The target is riboflavin kinase from the Patescibacteria group.

Target sequence: MYQFSGRVITGEGRGKKIGFPTANIDNQSLNLNYGVYLVELLIGAEKTYYQGLLHFGPKKTFNDIISTEIFIDKFSKEIYGQNLKIKVVKKIRNIKKFKNLEDLIRQMNRDKEYLK

Starting minibinder sequence: SLREEISRRLDESQKLLNRIVELAAKLKAKPDEKIAKELKKLLRKFKKVLSKAVQLQLDVQDEKLEERIMRLHAIHVASFAIYEEYLRRKAAQ

Computed backbone of the complex, before any changes:
Amino acid sequence: MYQFSGRVITGEGRGKKIGFPTANIDNQSLNLNYGVYLVELLIGAEKTYYQGLLHFGPKKTFNDIISTEIFIDKFSKEIYGQNLKIKVVKKIRNIKKFKNLEDLIRQMNRDKEYLK
Amino acid sequence: SLREEISRRLDESQKLLNRIVELAAKLKAKPDEKIAKELKKLLRKFKKVLSKAVQLQLDVQDEKLEERIMRLHAIHVASFAIYEEYLRRKAAQ
């Protein structure tokens, strides 16, 4: 089982605008193929695991070619600067391009079906 | 073909990266403003060329091309960190 850690850094906020706020992680050199993954994670010193969706790979941004972003299920607090310990559970799919916003949102809602 | 275009861009990225690694090693050994300026220029060009290949690869989903991208990106990150360290040391003076 692959595990990694990283610190939450400032993102561009695009996921927030479409109802999918994500935490950007300061580690883009994971020993993991690019993809979307089901994950479990610990936030800071908390002992309760959260579930999430990890997007690791290509992103269309001004600053970065590759990004590491996590949507954390049932979570809405600001965690900038906190350390996350992430356990990768399984790969859901490859990274995709989407022709429009509606297709992106539809896929992200489907991805959330992996969350319990 | 799209795979051939991606491969050509990755070949160009590799050539740029080879020069970047050379300049980064020189900059790490001895601060030099001319080397730092050239390194900055090459890092920007590399990012542009690789970014296009990465986006095209999403249309193909070829695992071998993706592995090339991952290796190139990792070396770029390491080289960029050397450039950033130079900037931090210069700013501390």

All structures and outcomes here are computed rather than measured, with each change in binding reflecting how a prediction rates that variant's interface.

The first round substitutes H to Y at position 76, in helix 3 of the binder, and the variant ranks better than the starting design. Neither side chain makes a steady contact with the target, so direct contacts do not explain the gain. The nearby binder residue H73 does gain contact with target I65, which suggests an indirect effect on how the helix sits. Y76 is carried forward.

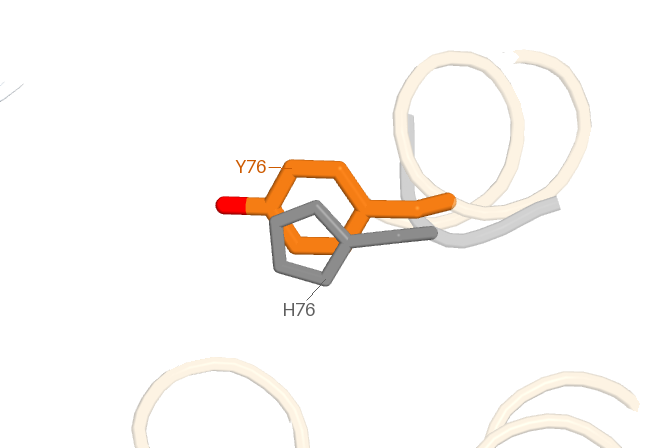
H to Y at position 76, with the old side chain gray and the new one orange; target residues, blue in close-ups, are too distant to appear here. The close-ups each come from a single predicted structure, whose polar contacts are dashed; only those that persist from model to model count as bonds in the text.

The next round combines K to L at position 47 with L to M at position 58, both in helix 2. The pair ranks far worse than the best design so far and is dropped. Binder K47 had hydrogen-bonded to the backbone of target N63 and rested against N63 and I65, while binder L58 lay against target P58, I95 and K97. The variant cannot be placed reliably on the target. A leucine side chain cannot supply lysine's hydrogen bond, and methionine is more flexible than leucine, so either substitution could be responsible.

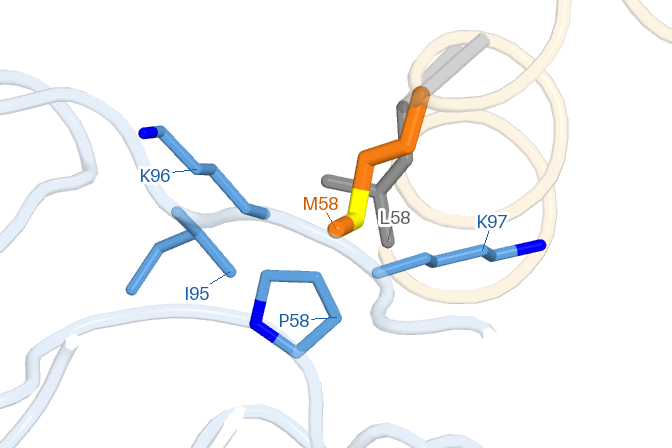
L to M at position 58, beside target P58, I95, K96 and K97.

With D to K at position 59 in helix 2 and A to L at position 74 in helix 3, the third round greatly underperforms in silico. Binder D59 had formed a salt bridge with target K97, and binder A74 only grazed target S29. No dependable binding arrangement emerges for the variant. Lysine would put like charges together, and leucine may be too bulky for the space alanine occupied, but the two effects cannot be separated.

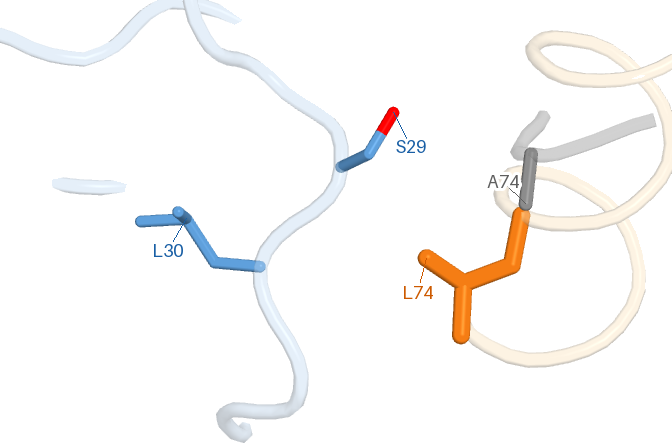
A to L at position 74, near target S29 and L30.

Round four makes three substitutions: Q to N at position 57 in helix 2, and E to K at position 67 and M to R at position 70 in helix 3. Together they outperform the best design so far in silico. Positions 57 and 67 have no steady target contact before or after. Binder M70 had leaned on target N33 and Y34, whereas R70 lies against L32 and Y34 and hydrogen-bonds to N33 and the backbone of L32. Binder E66 also gains a hydrogen bond to the backbone of target Y34.

Arginine plausibly suits this target loop because its long stem can pack as methionine does while its tip donates hydrogen bonds. This round alone cannot assign the credit, and all three substitutions are kept.

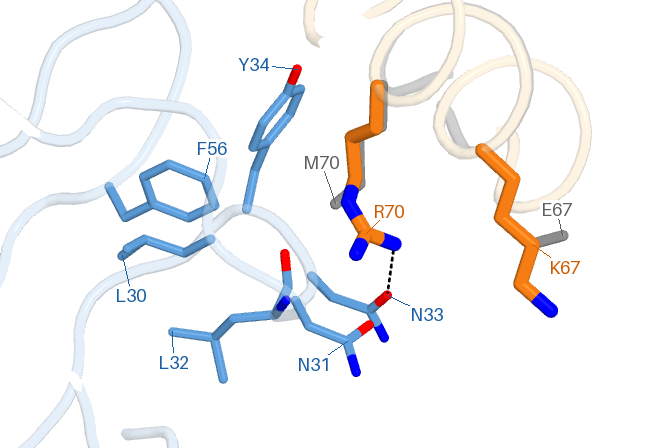
M to R at position 70 and E to K at position 67, with target L30 through Y34 and F56.

The fifth round tries K to R at position 47, E to Y at position 66 and Y to M at position 76, and the result ranks worse. Binder R47 still touches target I65 but loses lysine's contact and hydrogen bond with N63. In helix 3, binder Y66 meets target Y34 and P58 but gives up the hydrogen bond to the Y34 backbone, and M76 lacks the faint contact that Y76 by now makes with target I65. Elsewhere, binder Q55 reaches target K60, while binder I69 parts from target Y34. The added packing apparently does not repay these losses, and the set is discarded.

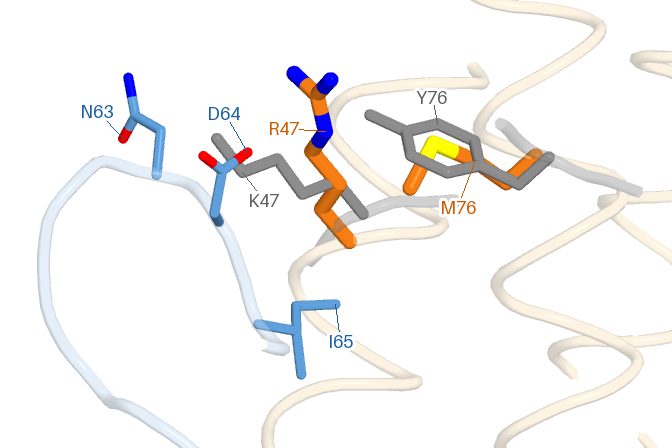
K to R at position 47 and Y to M at position 76, with target N63, D64 and I65.

Next come L to A at position 50, E to K at position 66 and H to Y at position 73. This variant ranks far worse than the best design so far, and its position on the target is uncertain. Binder L50 in helix 2 had covered target I65, and binder H73 in helix 3 had touched both I65 and I66. Alanine offers these isoleucines less nonpolar surface, and tyrosine needs more room than histidine. Lysine, meanwhile, cannot accept a hydrogen bond from the target Y34 backbone as glutamate can. Any of these could contribute.

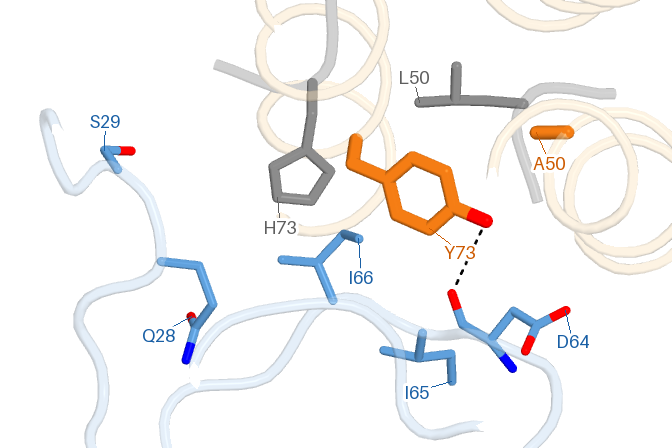
H to Y at position 73 and L to A at position 50, with target Q28, S29, D64, I65 and I66.

Round seven makes a single substitution, R to L at position 70, which underperforms in silico by a wide margin. Leucine stays against target Y34 and reaches F56, but the contact with L32 and the hydrogen bonds to N33 and the L32 backbone disappear. Binder E66 picks up contact with target N33, and binder I69 loses target Y34. Because only one residue changes, this is direct evidence that the prediction favors R70, which stays. The likely reason is that nonpolar packing cannot replace hydrogen bonds to the loop's polar groups.

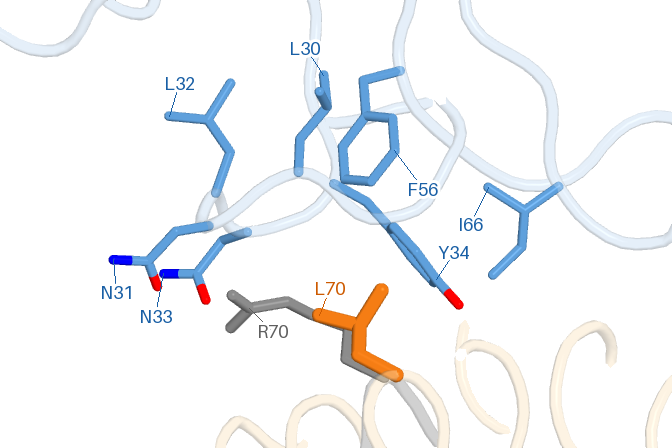
R to L at position 70, among target L32, N33, Y34, F56 and I66.

Pairing L to N at position 50 with Q to R at position 61 gives an eighth variant that ranks far worse. Binder L50 had sat against target I65, while Q61, in the loop between binder helices 2 and 3, touched target N94 and hydrogen-bonded to the backbone of I95. The new complex is too uncertain for its contacts to be read. Polar asparagine is probably a poor partner for isoleucine, and arginine may be too long to reproduce glutamine's hydrogen bond.

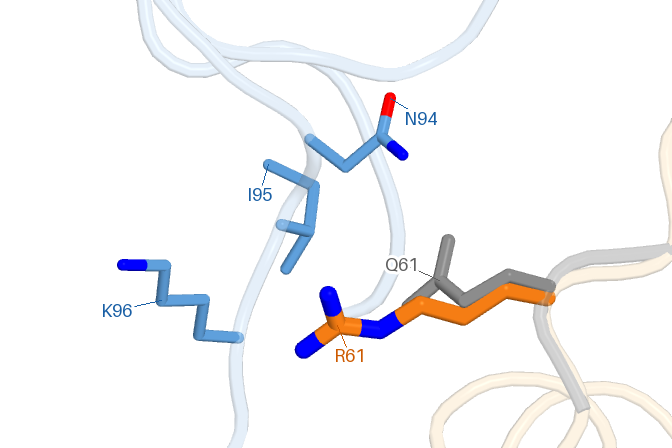
Q to R at position 61, with the variant laid onto the earlier design's pose beside target N94, I95 and K96.

The ninth round alters helix 2 with K to R at position 47, L to Y at position 58 and D to N at position 59. It badly underperforms the best design so far in silico and yields no trustworthy placement. Neutral asparagine cannot keep the salt bridge from binder D59 to target K97, and a tyrosine ring may crowd target P58, I95 and K97 where leucine fitted. Arginine may also forfeit the hydrogen bond to target N63, as it does in round five.

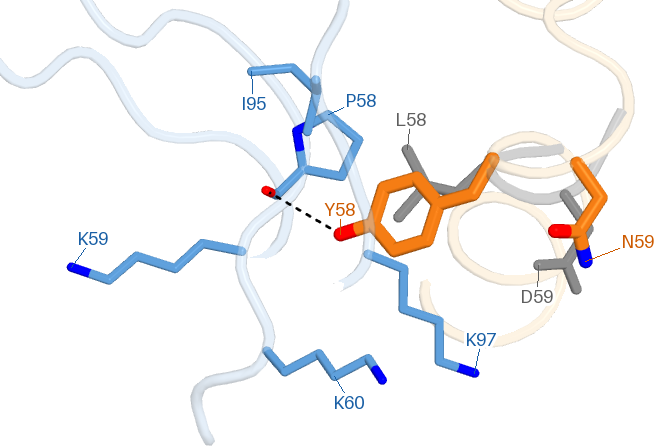
L to Y at position 58 and D to N at position 59, with target P58, K59, K60, I95 and K97.

In round ten, the substitutions are Q to N at position 55, L to E at position 58 and A to M at position 74. The ranking is far worse, and the binding geometry is unresolved. Binder Q55 in helix 2 had hydrogen-bonded to target K97 through its own backbone, which asparagine could in principle still do. Glutamate, however, brings a charge to where leucine met the nonpolar target residues P58 and I95, and methionine adds bulk near target S29. Both are plausible liabilities, though neither is tested alone.

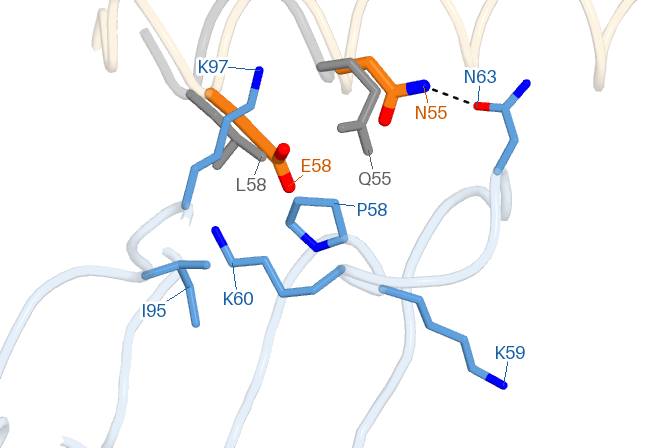
L to E at position 58 and Q to N at position 55, with target P58, K59, K60, N63, I95 and K97.

V to R at position 54 and V to T at position 77 make up the eleventh round, which also ranks far worse. Binder V54 in helix 2 had nestled against target P58 and I65, whereas V77 in helix 3 merely brushed target S29. The prediction finds no convincing fit for the variant. A long, charged arginine in a compact nonpolar contact is a likely difficulty, although threonine may share the blame.

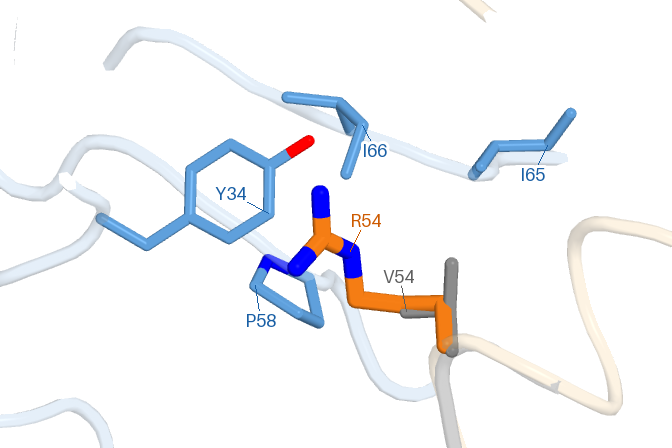
V to R at position 54, with the variant overlaid on the earlier design's pose near target Y34, P58, I65 and I66.

Round twelve introduces D to H at position 59 and E to I at position 66, and the variant heavily underperforms in silico. Binder D59 had supplied the salt bridge to target K97, and binder E66 had both touched target Y34 and hydrogen-bonded to its backbone. What replaces these contacts cannot be modelled reliably. Mostly neutral histidine is a poor salt-bridge partner and isoleucine's side chain forms no hydrogen bonds, so polar anchors on both helices are probably lost.

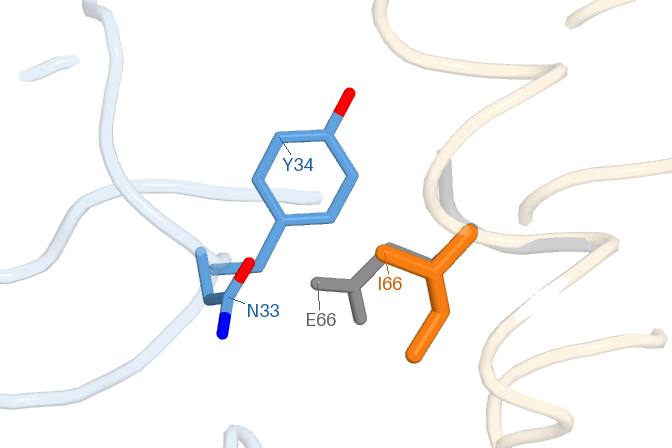
E to I at position 66, with the variant superimposed on the earlier design's pose next to target N33 and Y34.

The thirteenth round makes Q to W at position 55 and L to V at position 58. This pair outperforms the best design so far, the one from round four, in silico. Binder W55 keeps the backbone hydrogen bond to target K97 and now spreads across target P58, K59, K60 and K97. Binder V58 retains target P58 and K97 while exchanging I95 for K96, and binder D59 adds close packing to its salt bridge with K97.

A broad indole ring suits proline and the hydrocarbon stems of lysines, and the smaller valine, about one helical turn away, may leave it room while staying nonpolar. Their separate contributions are unknown, and both are carried forward.

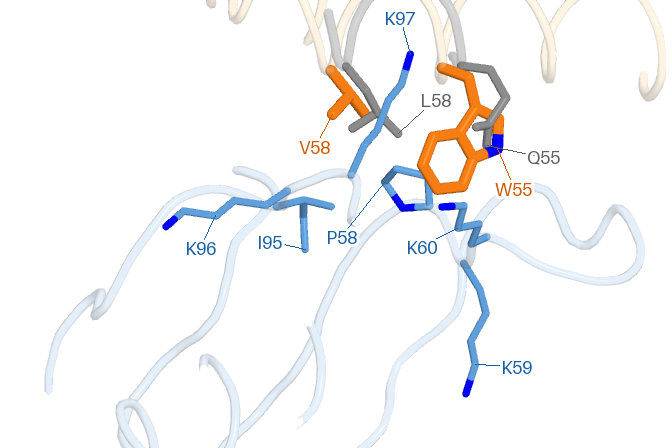
Q to W at position 55 and L to V at position 58, with target P58, K59, K60, I95, K96 and K97.

Round fourteen changes H to L at position 73 and V to G at position 77, and it ranks far worse than the new best design. Binder H73 had lain against target I65 and I66, with V77 just reaching target S29, but the variant has no well-defined seat on the target. Leucine might seem a natural partner for isoleucines, yet it lacks histidine's flat shape and polarity. Glycine also tends to destabilize helices, so the cause could lie within helix 3 itself.

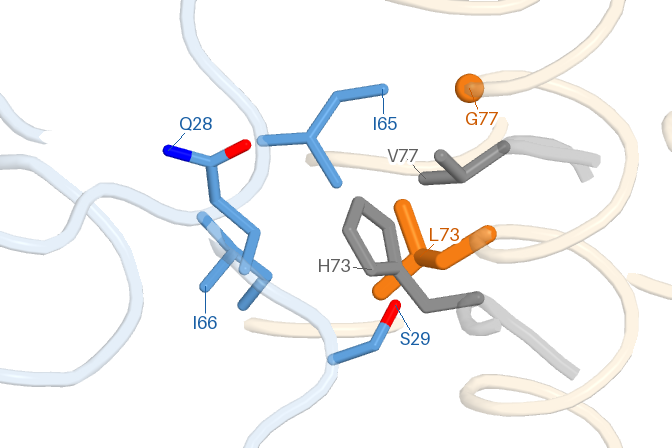
H to L at position 73 and V to G at position 77, with target Q28, S29, I65 and I66.

With Q to D at position 61 and E to D at position 63, the fifteenth variant ranks worse and is set aside. Binder D61 keeps a hydrogen bond to target N94 but loses glutamine's packing there and its hydrogen bond to the I95 backbone. In helix 3, binder D63 loses glutamate's slight contact with target N33. Binder K47 gains a contact with target D64, and binder H73 a hydrogen bond to it, but these seem not to compensate for the shorter reach of the aspartates.

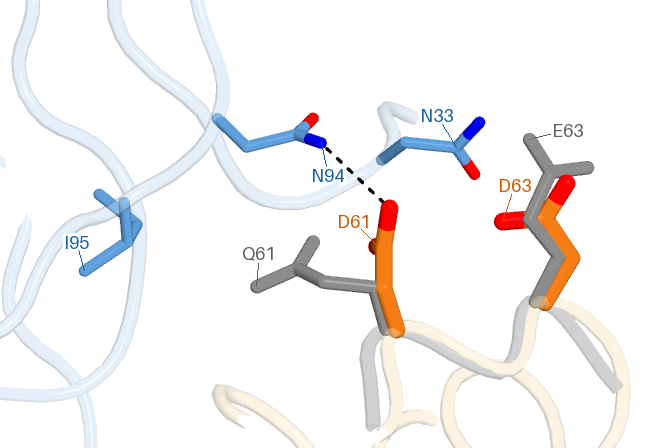
Q to D at position 61 and E to D at position 63, with target N33, N94 and I95.

Round sixteen tests E to R at position 66 alone, and the variant sharply underperforms in silico. Binder E66 had rested against target Y34 and hydrogen-bonded to its backbone; with arginine, no credible complex is predicted. Arginine cannot take over glutamate's role as a hydrogen-bond acceptor, and it may repel binder R70 one turn away. The loss of an acceptor also fits the earlier variants carrying tyrosine, lysine or isoleucine here.

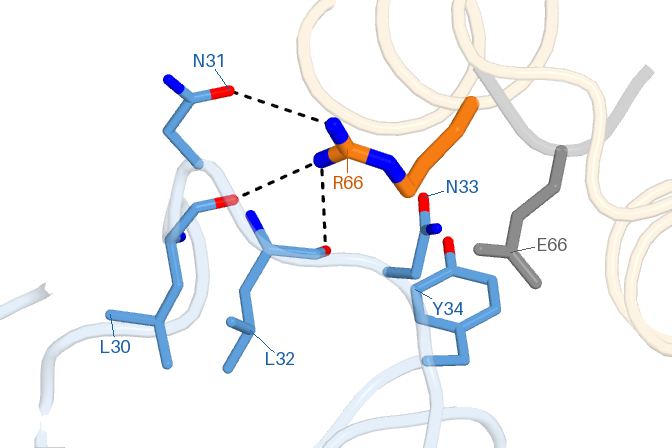
E to R at position 66, beside target L30 through Y34.

The best design overall comes from round thirteen. It carries Q to W at position 55, Q to N at position 57, L to V at position 58, E to K at position 67, M to R at position 70 and H to Y at position 76. It ranks far better than the start, and its interface is predicted with confidence.

Final minibinder sequence: SLREEISRRLDESQKLLNRIVELAAKLKAKPDEKIAKELKKLLRKFKKVLSKAVWLNVDVQDEKLEKRIRRLHAIYVASFAIYEEYLRRKAAQ

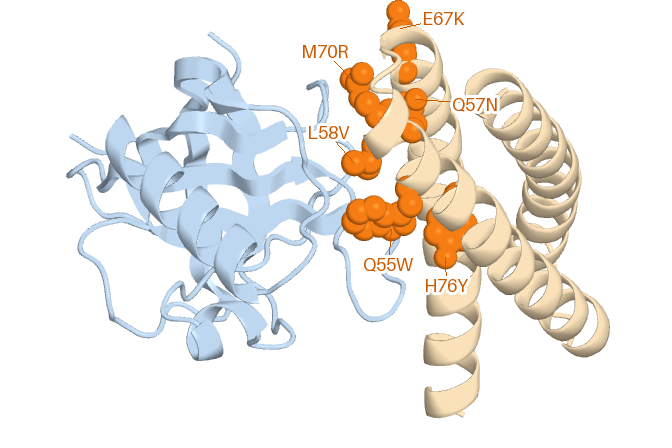
The whole final complex, with the target pale blue, the binder pale orange and side chains that differ from the start as orange spheres.

Against this target, the predictions favor a largely nonpolar center bordered by specific polar contacts. On binder helix 2, K47, L50 and V54 cover target I65, while V54, a broad aromatic W55 and a compact aliphatic V58 gather around target P58. An acidic residue at binder position 59 pairs with target K97, and glutamine at 61 reaches target N94 and the I95 backbone. On helix 3, H73 meets target I65 and I66, and I69 meets target Y34. Single substitutions give the firmest support to glutamate at 66 and arginine at 70, which hydrogen-bond to the target loop from L32 to Y34, and to tyrosine at 76, which appears to help indirectly.

The predictions most clearly disfavor arginine at binder position 66 and leucine at 70. More tentatively, because these changes come in combinations, they argue against small or polar residues at 50, charge at 54, larger or charged residues at 58, loss of the acid at 59, a shorter side chain at 61, replacement of K47 or H73, bulk at 74, and glycine or threonine at 77.